A lysine on a helix of the target, small ribosomal subunit protein bS16, stood out in the site studied here: in the starting nanobody complex, two tryptophans lay against it and an aspartate paired with its charge. All structures and binding outcomes below were predicted by computer, and none was tested by experiment.

Target sequence: MVKIRLAKVGKKNRPAYRIVAINSQSKRNGRSLDILGHFDPFQKEAGRFAVDKERLNKWIENGAQLSKAVSDLLDGVYKFSPYHGSTKKT

Starting nanobody: QVQLQESGGGLVQPGSSLRLSCAASGFPENVLGMAWVRQAPGKGPEWVSSIYYSGVNKWYATSVKGRFSISRDNPSKTLYLQMNSLRPEDSAVYYCARDVLLSVDNTREYRGQGTQVTVSS

Here is the predicted structure of the unmutated complex.
């Protein structure tokens, strides 16, 4: 099963993300099948979010599933949290 | 319930321009990403262009890059497609829809009647 999800990259305290197609059953060297774009929450405007929609649409037509994070990004409702509080209610 | 109505199509010569409009109603207060999709006779639907909810990010199929321009006016809930340098292969019924990347299953009930664009000499 192919999934479209965010893959974390960038520095430890300044994460950025690639938007990738990946086989959810893939293992080791679990490298992506395709790199479709990026999301950099610390960038402004055009540098913040980019995706190759034509290739993304092709993966979806072929049965790939969007993760909620990518779906929310496309809808413009994604909420980025810069850190995880260990004591916050789950 | 979201309602979508496309307009602005017509019969034009190659090299002409047309501007399509899509009137939307029934959206929640937050505006969603929108897309133009076209379908020529005997072919499956073809994604043409998408625009982010804010209007900042815009995407185009390779076949239309440089010729088409998508835009939106969020206060009036209207989506536009400016089509320049039209070619015969652009002939199709054009539909506006929510951006189809949210779900494979949602295109049928989330698009309007379409507007016919015909480009012929």

Residues are numbered sequentially along each chain, without an antibody numbering scheme. In the binder's framework, Trp47 rested on target Lys53, Glu54 and Asn57, Trp59 covered target Phe49, Val51 and Lys53, and Thr62 hydrogen-bonded to target Glu54. CDR2 lay near target Phe49, Leu74 and Gly76, while CDR3 residues Arg98 and Asp99 formed salt bridges with target Asp75 and Lys53, respectively. Each mutant was built from and compared with the best design so far, called the template.

## Mutant 1: G33R

G33R seemed to hurt predicted binding. Gly33 in CDR1 had only grazed target Asp75. An arginine might in principle pair with that acid, but the mutant could not be placed reliably on the target, perhaps because the long side chain lacked room.

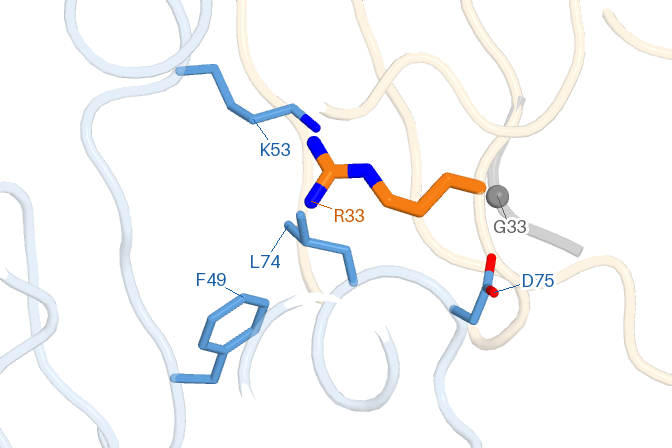
G33R is overlaid on the template's pose near target Phe49, Lys53, Leu74 and Asp75, with the old side chain gray, the new one orange and target residues blue. Each close-up shows one of several predicted models, with close polar atoms joined by dashes; the text follows the consensus of the predictions, so the two can differ.

## Mutant 2: Y52F+D99F+L102I

Predicted binding after Y52F+D99F+L102I was worse than the template's. Binder Tyr52 had leaned on target Phe49 and Leu74 and hydrogen-bonded to the backbone of target Leu73, whereas binder Leu102 had no stable partner. The changes removed both the tyrosine hydroxyl and the charge that paired with target Lys53. No dependable pose emerged, and no single change could be blamed.

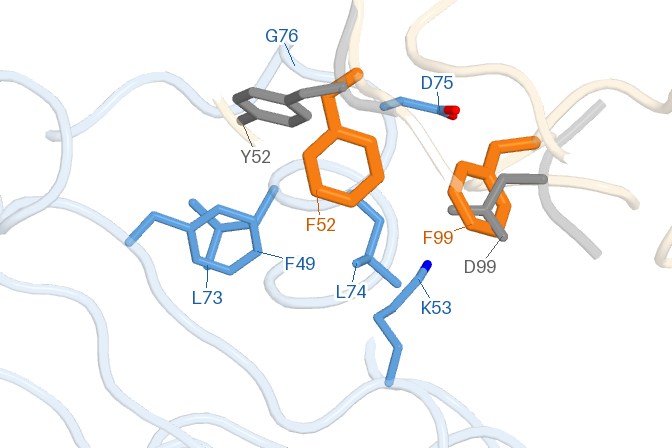
Y52F and D99F are overlaid on the template's pose near target Phe49, Lys53, Leu73 and Leu74.

## Mutant 3: L32R+S50G+Y52F

The L32R+S50G+Y52F mutant was predicted to bind the target less well. Binder Leu32 and Ser50 had only brushed target Asp75 and Lys53, respectively, and the new complex was too uncertain to interpret. Y52F was a suspect, but again it had not come alone.

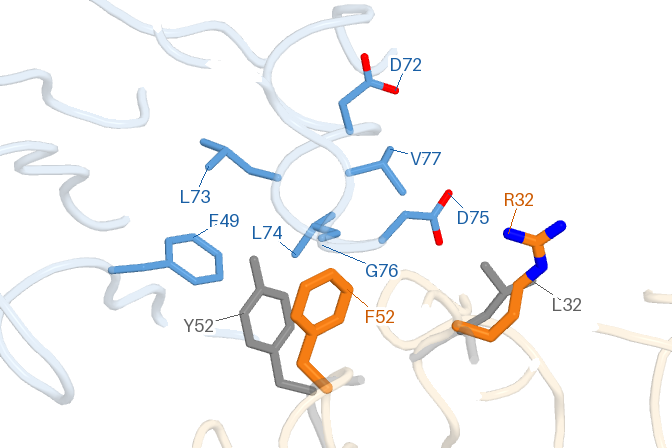
Y52F and L32R are overlaid on the template's pose beside target Phe49 and the stretch from Asp72 to Val77.

## Mutant 4: Y52F

Y52F alone appeared to weaken modelled binding, and it left no trustworthy pose. Phenylalanine keeps the ring of tyrosine but lacks the hydroxyl, which suggested that the hydrogen bond to the backbone of target Leu73 mattered. The starting design remained the template.

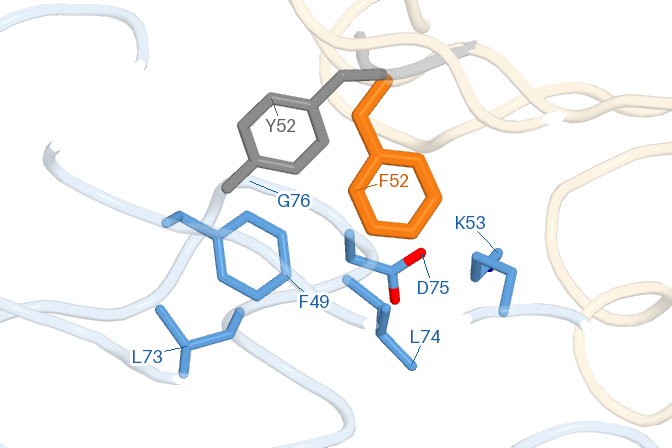
Y52F is overlaid on the template's pose among target Phe49, Leu73, Leu74 and Gly76.

## Mutant 5: V31K+Y52N+V100R

Computed binding after V31K+Y52N+V100R was far better than the template's. Binder Asn52 traded the tyrosine's contacts for a hydrogen bond to the backbone of target Asp75. Binder Lys31, like the valine before it, had no lasting contact, while Arg100 just reached target Ile60. Elsewhere, binder Trp59 gained packing against target Leu74, and Arg98 lost its salt bridge to target Asp75.

A shorter polar residue at position 52 may have let the surfaces fit more closely while still bonding to the target backbone, although this mutant could not apportion the credit. All three changes were carried forward.

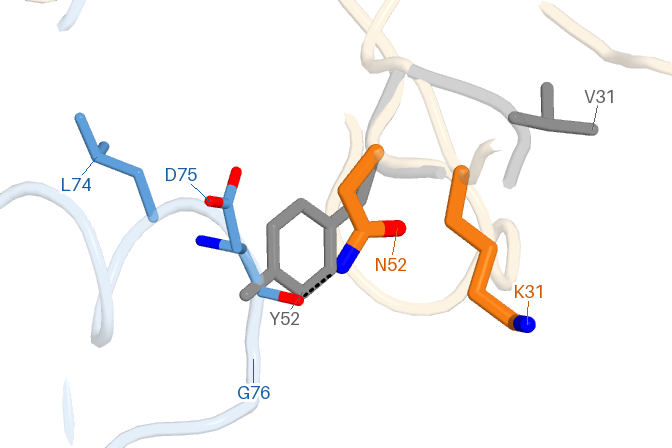
Y52N and V31K are shown near target Leu74, Asp75 and Gly76, with the old binder overlaid on the new pose.

## Mutant 6: N52Y

With the reversal N52Y, the nanobody was expected to bind far worse. The pose shifted as the tyrosine returned to target Phe49, Leu74 and the Leu73 backbone, and both it and binder Tyr53 lay against target Gly76. The asparagine's bond to target Asp75 was gone, as was the contact between binder Trp59 and target Leu74.

This isolated the value of Asn52 in this template, where it stayed. The larger residue touched more of the target, yet apparently held the binder in a poorer position.

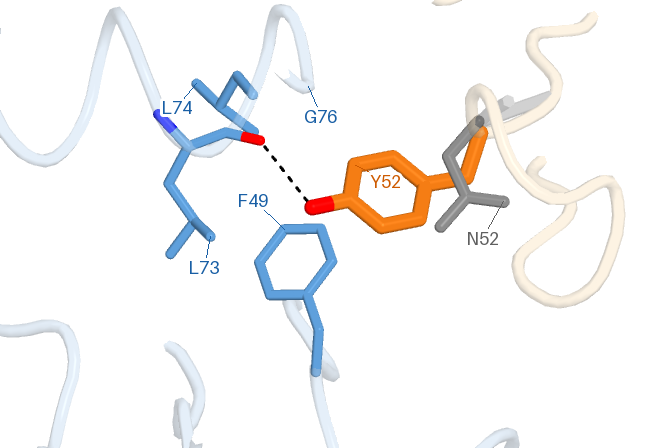
N52Y is shown with target Phe49, Leu73, Leu74 and Gly76, with the old binder overlaid on the new pose.

## Mutant 7: N57A+L102Y+T107S

N57A+L102Y+T107S seemed to do great harm to predicted binding. In the template, binder Asn57 hydrogen-bonded to the backbone of target Leu74, which an alanine side chain cannot do. Binder Leu102 and Thr107 had no regular contacts. The lost bond was a plausible cause, but with combined changes and no reliable pose, the question stayed open.

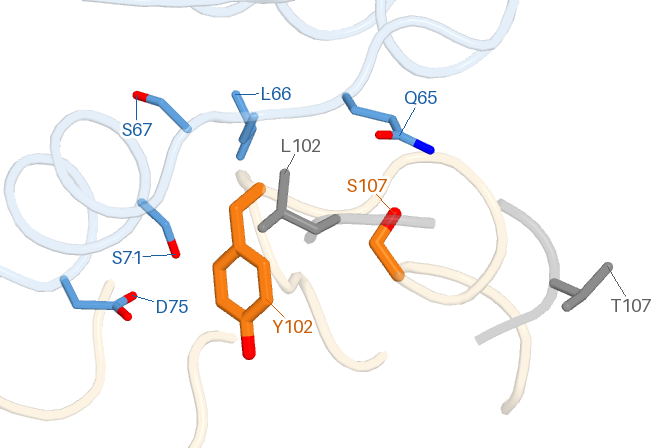
L102Y and T107S are overlaid on the template's pose near target Gln65, Leu66, Ser67, Ser71 and Asp75.

## Mutant 8: S50R+V104A+N106I

Modelled binding after S50R+V104A+N106I fell far below the template's. Binder Ser50 had lightly touched target Lys53, while Val104 and Asn106 in CDR3 had no consistent partners. Arginine at position 50 could have brought bulk and a like charge close to that lysine, but no convincing complex was available to check the idea.

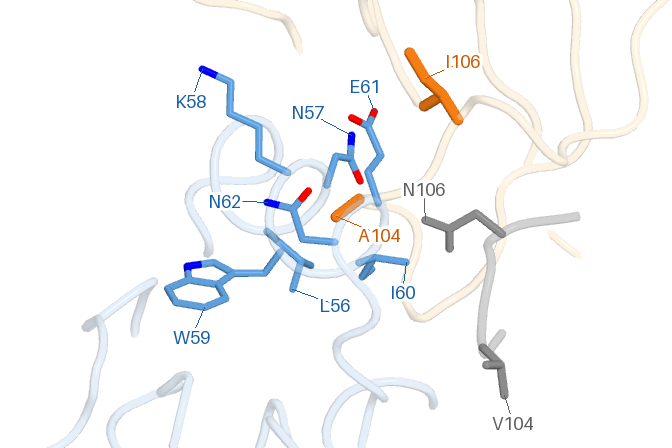
V104A and N106I are overlaid on the template's pose beside the target stretch from Leu56 to Asn62.

## Mutant 9: V56I

The V56I mutant was predicted to bind the target better. Neither valine nor isoleucine at this CDR2 position touched the target consistently, so the contacts did not explain the gain. Ile56 joined the template.

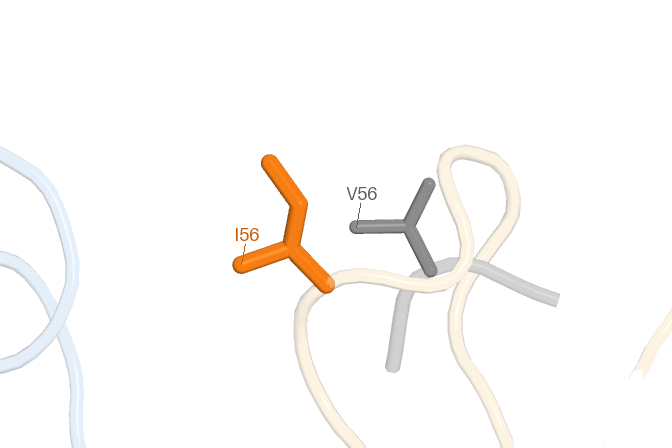
V56I is shown with no target residue close enough to be drawn.

## Mutant 10: G33A

G33A seemed to help computed binding. The backbone of binder Gly33 already hydrogen-bonded to target Asp75, and alanine kept that bond while adding packing against the same residue. Its methyl group probably filled a small gap and may also have steadied the loop.

Ala33 was carried forward. In this new template, binder Lys31 rested against target Val77. Binder Arg100 lay along target Ile60, Leu66 and Leu74, with a hydrogen bond to Ser71 and a salt bridge to Asp75.

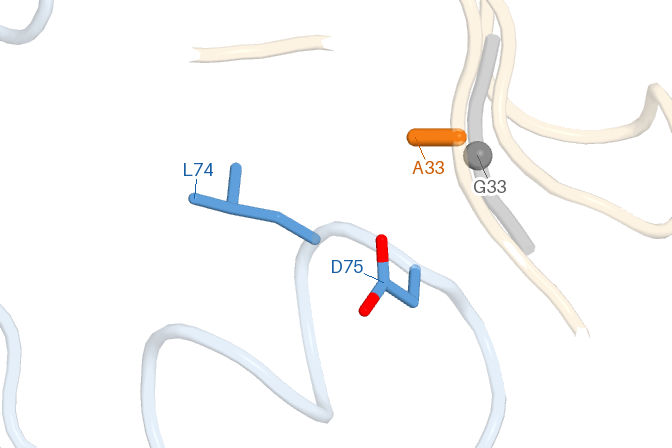
G33A is shown beside target Leu74 and Asp75.

## Mutant 11: L32I

Predicted binding after L32I was on par with the template's. Both isomers only skimmed target Asp75. Binder Ala33 and Arg100 lost their packing against target Asp75 and Ile60, respectively, without evident cost. The template kept Leu32.

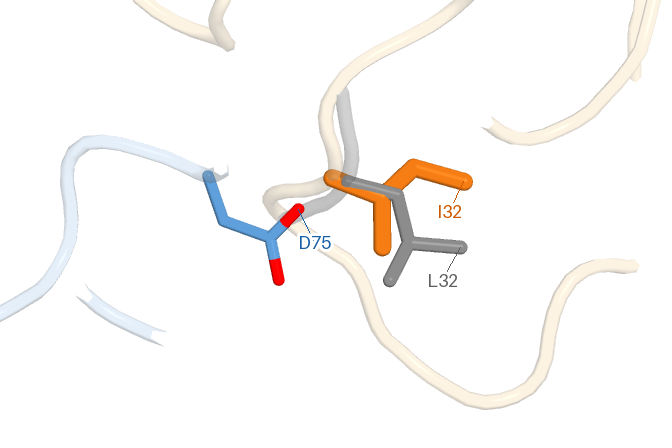
L32I is shown next to target Asp75.

## Mutant 12: L102Y

With L102Y, the nanobody was expected to bind far worse. Leucine had made no stable contact, and tyrosine only glanced off target Asp75. Binder Asn52 gained packing on that aspartate, and binder Asn57 bonded to the backbone of target Leu74. However, CDR1 lost its hold: Lys31 left target Val77, and Ala33 lost both its bond and its packing with target Asp75. A position without a steady contact could thus still matter, possibly by shaping the loops around it.

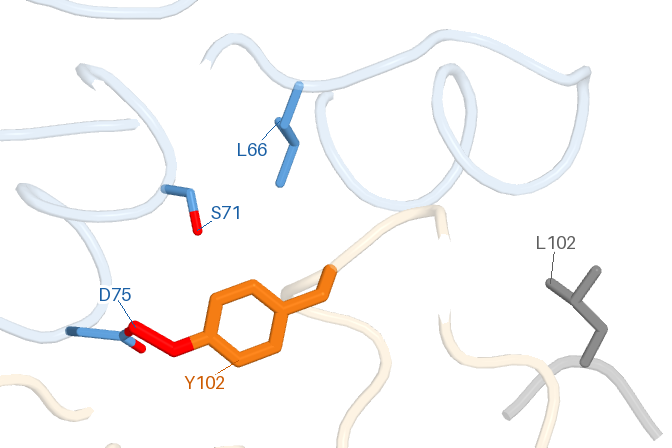
L102Y is shown near target Leu66, Ser71 and Asp75, with the old binder overlaid on the new pose.

## Mutant 13: L102R

L102R appeared to reduce modelled binding. The arginine made only faint contact with target Ile60, Leu66 and Ser71, and the pose moved. As with tyrosine, binder Asn52 and Asn57 gained contacts while Lys31 and Ala33 lost theirs. Both results suggested that a larger, more polar side chain here unsettled CDR1, and Leu102 was retained.

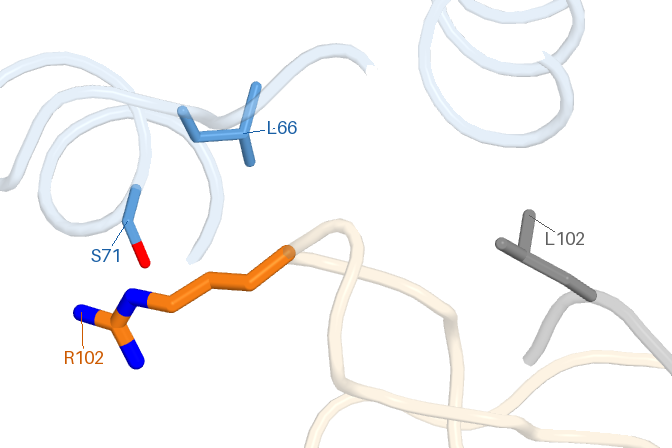
L102R is shown near target Leu66 and Ser71, with the old binder overlaid on the new pose.

## Mutant 14: Y53A

Computed binding after Y53A was worse than the template's. The main-chain hydrogen bond from this position to the backbone of target Asp75 survived, and binder Leu101 gained contact with target Leu66 and Leu74. Yet binder Lys31, Ala33 and Arg100 lost packing against target Val77, Asp75 and Ile60, respectively. The ring may therefore have supported the neighbouring loops, and the template kept it.

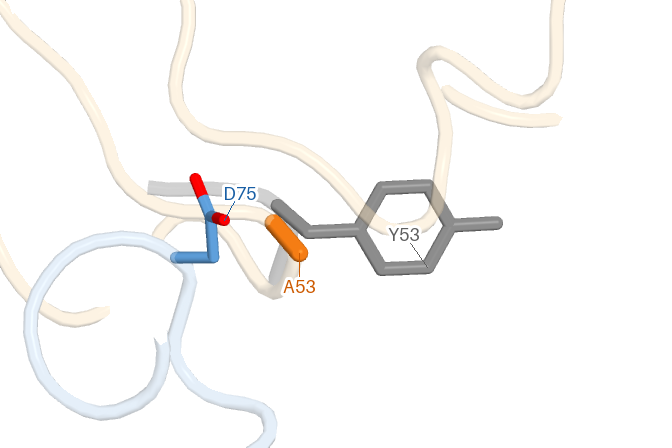
Y53A is shown beside target Asp75.

## Mutant 15: A33E

The A33E mutant was predicted to bind far worse. Glutamate formed a salt bridge with target Lys53, but it also put a negative charge close to target Asp75, where alanine had fitted. Binder Tyr53 lost its backbone bond to that aspartate, and binder Trp59 and Arg100 came away from target Phe49 and Ile60. Repulsion and crowding probably outweighed the new bridge. Together with G33R, this pointed to a position suited to a small, neutral residue.

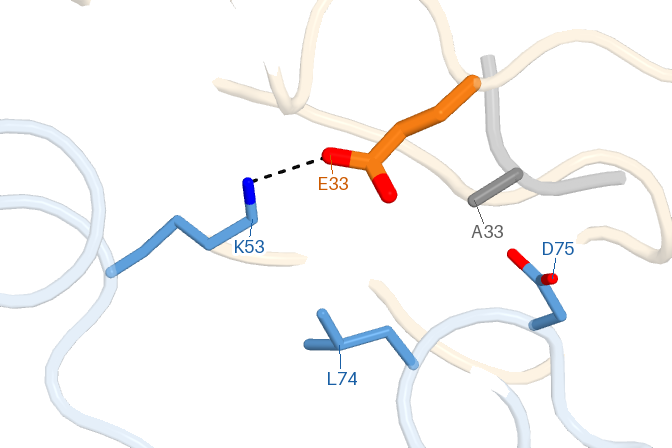
A33E is shown among target Lys53, Leu74 and Asp75.

## Mutant 16: D99F

D99F seemed to damage predicted binding severely. The salt bridge to target Lys53 disappeared, and the binder took a different pose, with the phenylalanine against target Ile60. The charge pair had probably helped to orient the nanobody in a way that a hydrophobic contact could not.

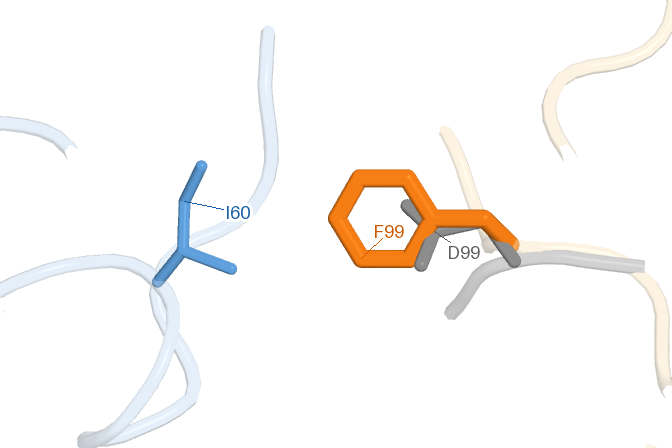
D99F is shown with target Ile60, with the old binder overlaid on the new pose.

## What the predictions favored

The best design carried V31K+G33A+Y52N+V56I+V100R. It had a confidently modelled interface and was predicted to bind far better than the starting nanobody.

Final sequence: QVQLQESGGGLVQPGSSLRLSCAASGFPENKLAMAWVRQAPGKGPEWVSSINYSGINKWYATSVKGRFSISRDNPSKTLYLQMNSLRPEDSAVYYCARDRLLSVDNTREYRGQGTQVTVSS

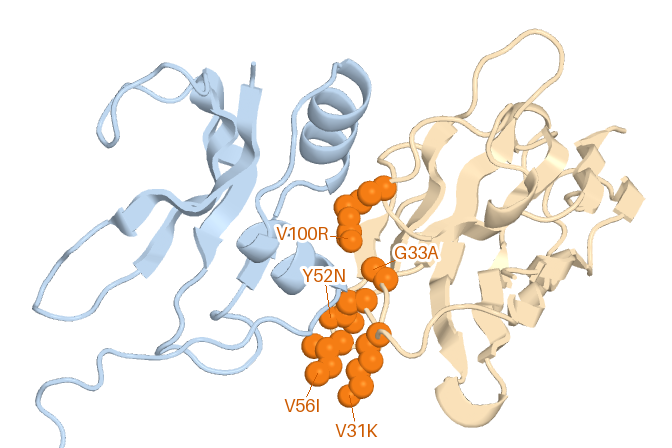
The whole final complex is shown with the target pale blue, the binder pale orange and the side chains that differ from the start as orange spheres.

The predictions favored a binder that engaged both Lys53 and Asp75 of the target and covered the hydrophobic surface nearby. Around the lysine, this meant an acid at binder position 99, accompanied by Trp47, Trp59 and Thr62, which were never varied. Binder Trp59 also covered target Phe49, Val51 and Leu74, and binder Asn57 rested on Phe49. Around the aspartate, it meant backbone hydrogen bonds from binder positions 33 and 53, preferably alanine and tyrosine. Binder Arg100 supplied a countercharge and a long chain for packing, and Lys31 met target Val77, though neither change was tested alone.

Among the binder's supporting positions, the models preferred a short, polar asparagine at 52, isoleucine at 56 and leucine at 102. They disfavored aromatic rings at 52, large charged residues at 33, tyrosine or arginine at 102, alanine in place of the ring at 53, and phenylalanine in place of the acid at 99.